The target is GreA, a bacterial transcription elongation factor.

Target sequence: MSTADDDELITPEGLEALKAELAELEGPRRAELSKRIQAAREEGDLKENAEYHAAKEEQSHMETKILRLQERLRKAKVTEADGASGKVAFGVPVTVTDVDAGREQSFTIVGPTEADPGSGKISSESPVAQALLGASPGQTVEVDSPGGKRSWRVEKVG

The site lies in the C-terminal part of this sequence. It combines hydrophobic residues (F107, I122, V128, V143 and W152) with a polar stretch of strand (D98, R103, E104 and Q105), the prolines P117, P127 and P146, and further charges at E125, D144 and R150. The binder is a 65-residue minibinder that meets this surface with two helices and the loop between them.

Starting binder sequence: MSREMKRAEAWTWIQIQVGIGFLKDENGRIVESFADLSPEELRKVLEREMKAYIDWLDEKEREAQ

Predicted structure:
Amino acid sequence: MSTADDDELITPEGLEALKAELAELEGPRRAELSKRIQAAREEGDLKENAEYHAAKEEQSHMETKILRLQERLRKAKVTEADGASGKVAFGVPVTVTDVDAGREQSFTIVGPTEADPGSGKISSESPVAQALLGASPGQTVEVDSPGGKRSWRVEKVG
Amino acid sequence: MSREMKRAEAWTWIQIQVGIGFLKDENGRIVESFADLSPEELRKVLEREMKAYIDWLDEKEREAQ
């Protein structure tokens, strides 16, 4: 068990995106939705007012999202890339070759909420990231998969 | 690990398989890009791979006990 279960690693860029999304929701989006609810109320008969009920449902979802983002901000542990070490680290691009396939791929290890595998951003919590962390150029690591272990050679870091 | 996290990790592995040329479609052909599959083919391949990875993670968790 780890006390780190409560912390959420995030890049500086990810923190800024989180803050921006929260500011947008707490400010202009909340204000816009409040205007929609007010306008719908002024049309009368709230029981049968479809726009009022749709707007209230959106409000509930938005407020829930705001709470989740506030919690993420509270738990955020901003982790800057340490490219000086020369080893695979959080926020530092890494290029690997799958030894058997002979094909290269590049990744950047990011926080779990920043993951976007299609753009090469993989979660620090993923088995792939855990196998890569701390590795040096020239090192071969083993990556566990449902089909067995795969050998990856670290080609460059940074 | 939550079900949502397992699905996210499965998605990561599926993307990696495409990159290394290891993912195969229903006919055993290597998938070079998701764009090469029809929507139905893609759905079937993703469902298969998602299930396989999640089952594998579940098995690892049971073995760690």

All structures and outcomes here are computed, and no affinity measurement backs them up. Each variant is made from the best design so far, called the parent, and is compared with it. Swaps are always in the binder.

## Variant 1: F22L

F22L comes out far ahead in the prediction. This loop position rests against the target's R150 as either phenylalanine or leucine, while the binder's W13 loses its contact with target P146. A smaller, nonaromatic side chain may fit more easily beside the arginine, but the contacts do not explain so large a gain. L22 is carried forward.

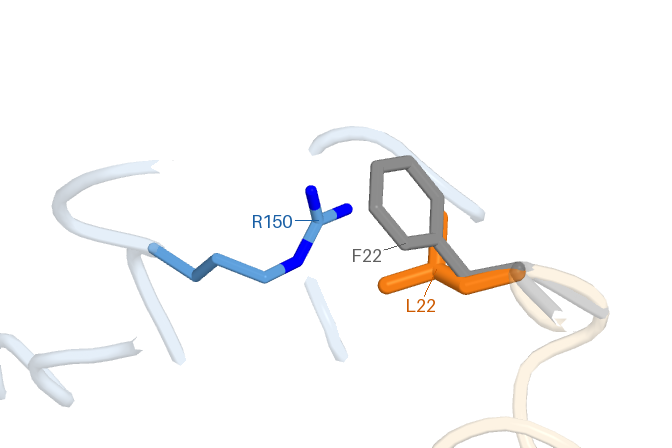
F22L beside target R150, with the old side chain in gray, the new one in orange and target residues in blue. In every panel, a dashed line is a polar contact in that particular model; the text goes by what most predictions agree on, which may be fewer bonds.

## Variant 2: I20T

With I20T, predicted affinity falls sharply. The isoleucine in helix 1 lies across target D98, R103 and Q105. Threonine keeps only Q105, adding a backbone hydrogen bond to it. Elsewhere, binder E9 loses target P127, and binder W13 trades target R150 for W152. The new bond apparently cannot replace the coverage of a larger nonpolar side chain, and the parent stays.

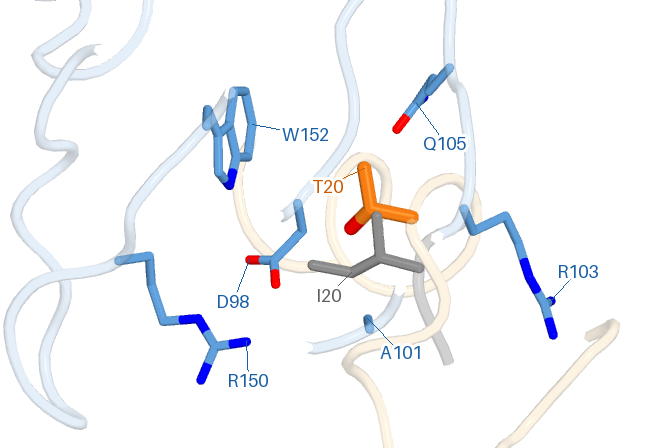
I20T among target D98, R103, Q105 and their neighbors.

## Variant 3: M5R, G19K and L22K

Together, M5R, G19K and L22K are computed to be strongly unfavorable. In helix 1, R5 forms a salt bridge with target E125, while K19 contacts target Q105 and makes backbone-mediated hydrogen bonds with R103 and G118. Binder Q17 also gains a hydrogen bond to target R150.

In the loop, however, K22 only grazes target D100, A101 and R150. Replacing leucine with a positive charge near that arginine could be the problem, though the swaps cannot be judged separately. None is kept.

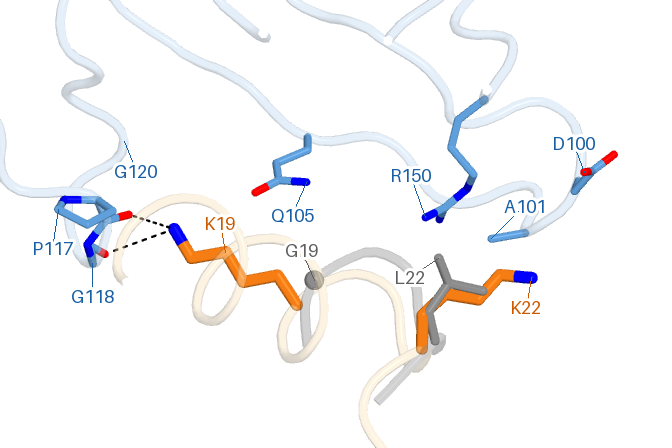
G19K and L22K, with target residues including Q105, G118 and R150.

## Variant 4: E9Y

E9Y is expected to help. The glutamate in helix 1 sits against target S126 and P127. Tyrosine keeps both, extends to E125 and hydrogen-bonds to its backbone. A ring is a good partner for proline, and removing a negative charge near target E125 may also contribute. This variant becomes the parent, carrying Y9 and L22.

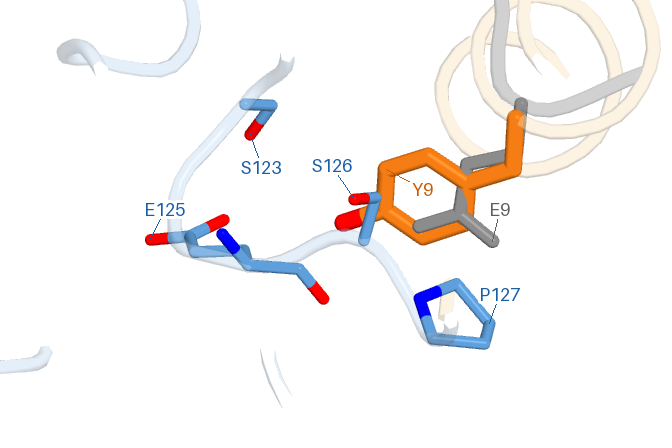
E9Y next to target S123, E125, S126 and P127.

## Variant 5: Y53N

Y53N lands far behind the parent in the prediction. The tyrosine in helix 2 leans on target P146, which the short, polar asparagine hardly reaches. Binder Y9 also loses its hold on target E125, and binder I20 loses target R103. New contacts from binder W13 to target P146 and from binder K60 to target D144, the latter a salt bridge, do not compensate. The ring probably helps seat the whole binder, and Y53 stays.

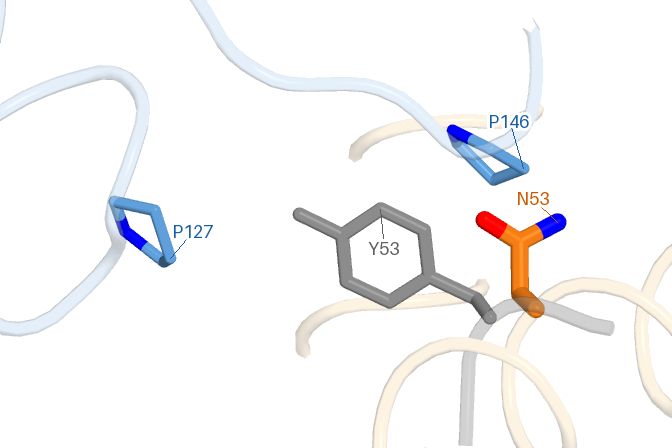
Y53N with target P127 and P146.

## Variant 6: D36N

D36N leaves predicted affinity about where it was. Neither residue makes a lasting contact with the target from this loop position, which is probably why removing the charge matters so little. The parent keeps D36.

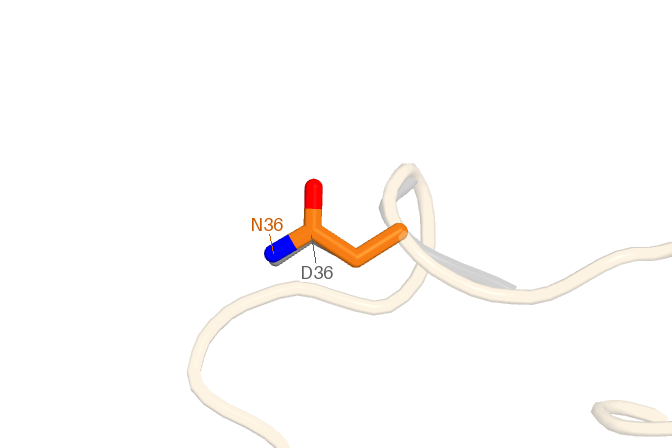
D36N, with no target residue near enough to draw.

## Variant 7: W13L

W13L is expected to hurt badly. From helix 1, the tryptophan spans target V128, S145 and R150. With leucine, the binder cannot be placed reliably on the target, so there are no new contacts to interpret. The likely lesson is that hydrophobicity alone is insufficient here and the broad indole ring matters. W13 is retained.

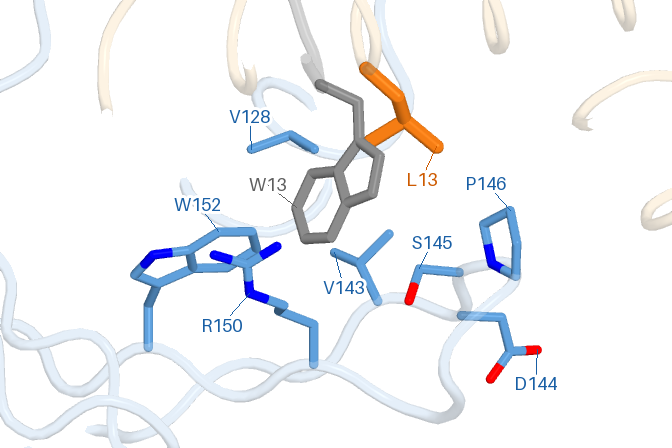
W13L amid target residues including V128, S145, R150 and W152.

## Variant 8: L22F

Restoring phenylalanine with L22F is computed to be unfavorable. The loop residue still meets target R150, but binder I20 loses its contact with target R103. This agrees in direction with variant 1 and suggests that the ring slightly disturbs nearby packing. Leucine stays.

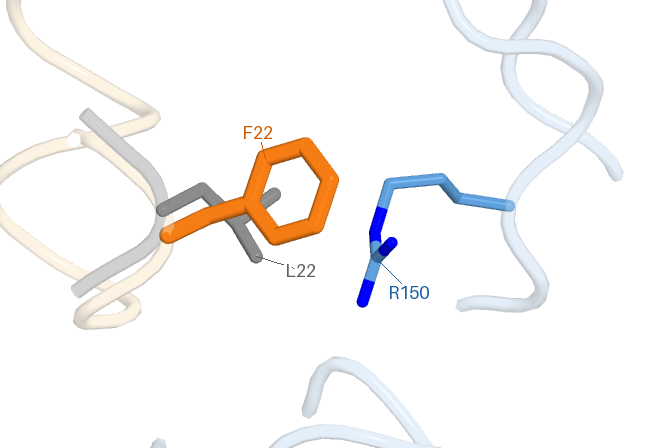
L22F alongside target R150.

## Variant 9: T12V

Predicted affinity drops steeply with T12V. Both side chains contact target P117 and I122 from helix 1, and the only loss is between binder W13 and target V128. Valine has nearly the shape of threonine, with a methyl in place of the hydroxyl, so this spot may prefer a polar oxygen. The contacts alone do not account for the size of the drop. The swap is discarded.

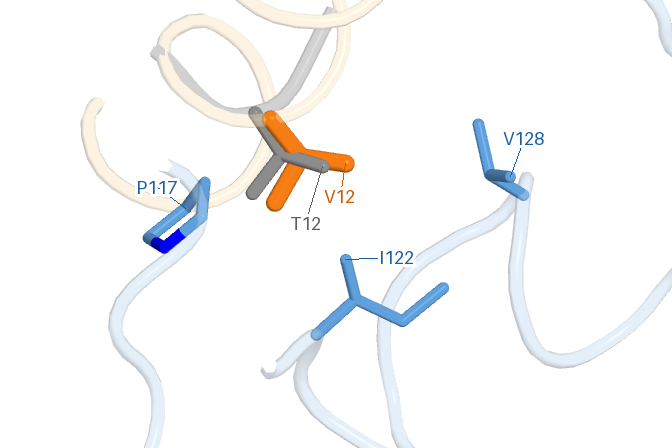
T12V near target P117, I122 and V128.

## Variant 10: K60R

K60R comes out roughly level in the prediction. The lysine in helix 2 only brushes target D144, and arginine is similarly loose against D144 and P127. Exchanging one positive side chain for another at the rim seems to add nothing, and the parent is unchanged.

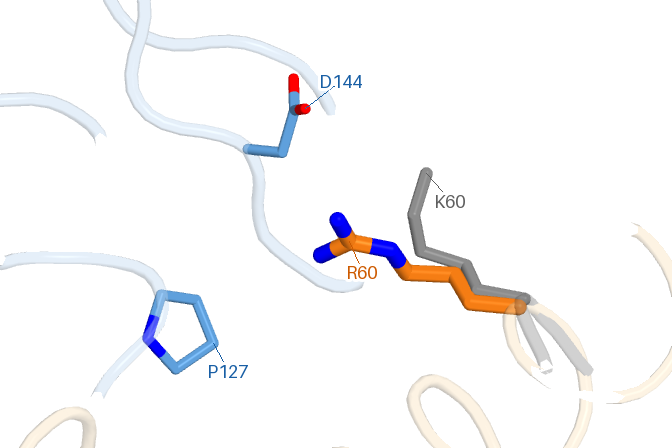
K60R with target P127 and D144.

## Variant 11: I20N, L22E and W56K

The combination of I20N, L22E and W56K falls far behind in the prediction. N20 hydrogen-bonds to target D98 and Q105 and touches A101, but gives up R103. E22 forms a salt bridge with target R150 while bringing its charge close to the equally negative D98. In helix 2, tryptophan covers target D144, S145 and P146, whereas K56 reaches only P146.

Binder W13, Q15 and I16 pick up contacts as well. Plausibly, lost nonpolar surface and charge repulsion outweigh all these gains, but no single swap can be blamed. The parent stands.

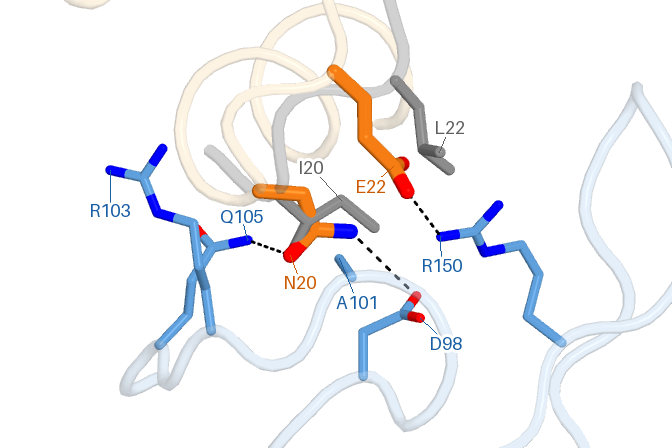
I20N and L22E facing target D98, A101, R103, Q105 and R150.

## Variant 12: Q15S

Q15S lowers predicted affinity. Glutamine reaches from helix 1 to lie against target P117, while serine only skims P117 and Q105. The shorter side chain probably leaves the proline less well covered, and Q15 is kept.

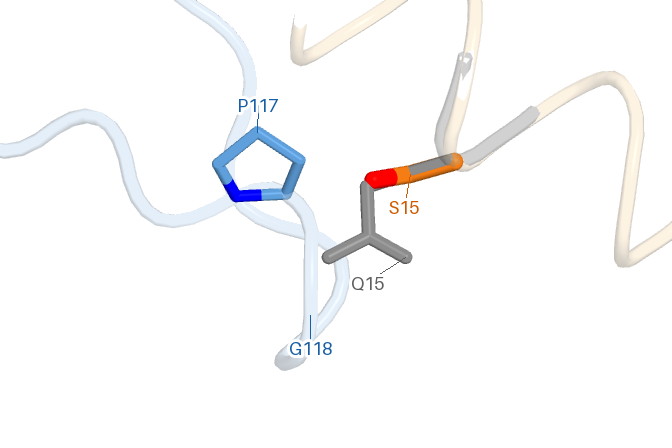
Q15S beside target P117 and G118.

## Variant 13: Y9N, Q15F and E32S

Y9N, Q15F and E32S are expected to hurt as a set. N9 keeps target S126 and P127 but loses both the packing and the hydrogen bond at E125. In the loop, S32 gives up the glutamate's salt bridge with target R103. F15 covers target P117 and G118, yet binder W11 and T12 both lose P117, perhaps crowded out by the ring. Binder M5 gains contact with target E125. Any of the losses could contribute, and none of the swaps is carried forward.

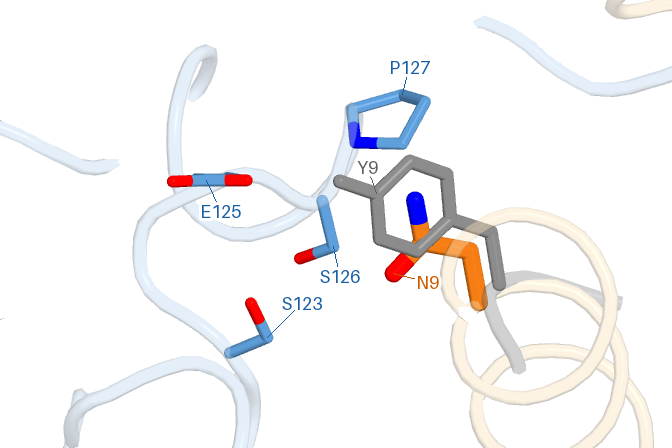
Y9N by target S123, E125, S126 and P127.

## Variant 14: M5K

M5K is computed to be about neutral. Methionine in helix 1 scarcely meets target E125, whereas lysine forms a salt bridge with it. Charge pairs at an interface edge often gain little because both partners are already well hydrated, which may be the case here. M5 stays.

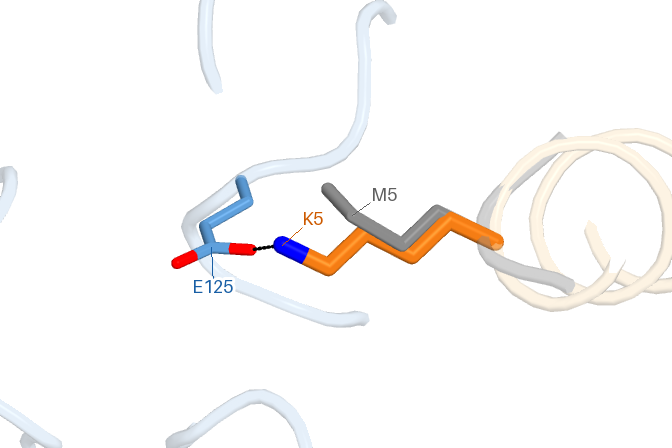
M5K opposite target E125.

## Variant 15: I20T, L22F and A52E

With I20T, L22F and A52E, the design comes out behind in the prediction. T20 keeps target D98 but loses R103 and Q105. F22 spreads over target D100, A101 and R150, and E52 in helix 2 settles against target P146, which alanine hardly reaches. Binder I16 adds a backbone hydrogen bond to target Q105. I20T and L22F are each unfavorable alone and so are the likely causes, while the effect of A52E is unresolved. The parent is retained.

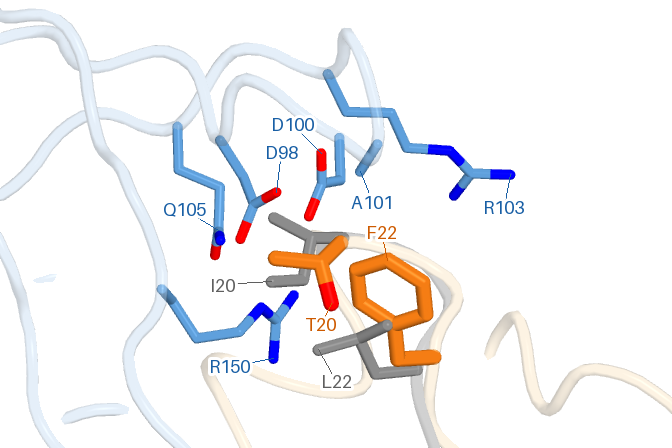
I20T and L22F, with target residues including D98, R103, Q105 and R150.

## Variant 16: Y9F, T12E and I20F

With Y9F, T12E and I20F, predicted affinity rises. F9 lacks the tyrosine's hydrogen bond but still covers target E125, S126 and P127. E12 keeps target P117 and I122 and adds hydrogen bonds to S126 and the backbone of S123. F20 retains target D98, R103 and Q105 and extends to E104 and W152. Binder W13 also reaches target W152, and binder I16 gains a backbone hydrogen bond to target Q105.

This fits the earlier hints that position 12 suits a polar group and position 20 suits nonpolar bulk, although the credit belongs to the set. All three swaps are kept.

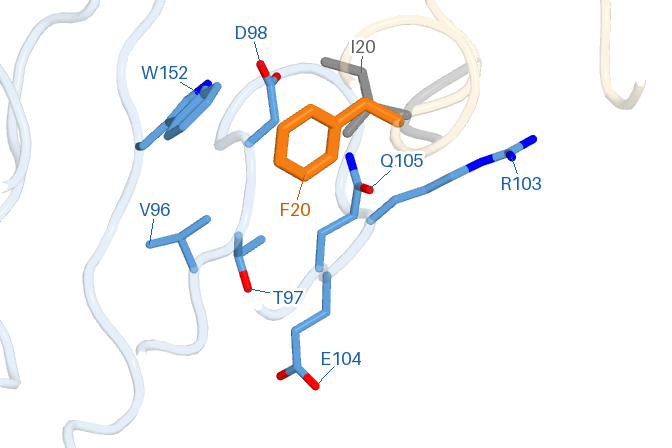
I20F against target residues including D98, R103, E104, Q105 and W152.

## The resulting design and what the predictions favor

Variant 16 is the best overall. It differs from the start by E9F, T12E, I20F and F22L, comes out far ahead of it in the prediction, and has a confidently modelled interface.

Final binder sequence: MSREMKRAFAWEWIQIQVGFGLLKDENGRIVESFADLSPEELRKVLEREMKAYIDWLDEKEREAQ

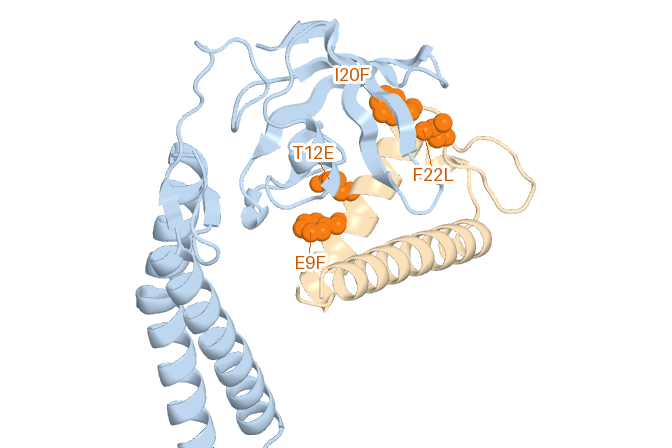
The whole final complex, with the target in pale blue, the binder in pale orange and side chains that differ from the start as orange spheres.

Helix 1 carries most of the interface. The predictions favor an aromatic ring at binder position 9 over target E125 to P127, tryptophan at 13 against target V128 and R150, and a large hydrophobic residue at 20 across target D98 to Q105. Position 12 appears to suit a side chain that can both pack and hydrogen-bond, and position 15 one long enough to reach target P117. Beyond that helix, they favor leucine at 22 beside target R150 and tyrosine at 53 on target P146.

Other contacts look worth preserving on weaker evidence. Binder W56, over target D144 to P146, and binder E32, paired with target R103, are changed only in combinations. Binder W11, on target P117, and binder I16, against target F107, V128 and W152, are never varied.

The predictions argue against shrinking the large nonpolar anchors or making them polar, and against valine at 12. Extra salt bridges and hydrogen bonds are not expected to rescue a design that gives up packing, so the favored approach is to keep this surface well covered and add polar contacts where they preserve that coverage.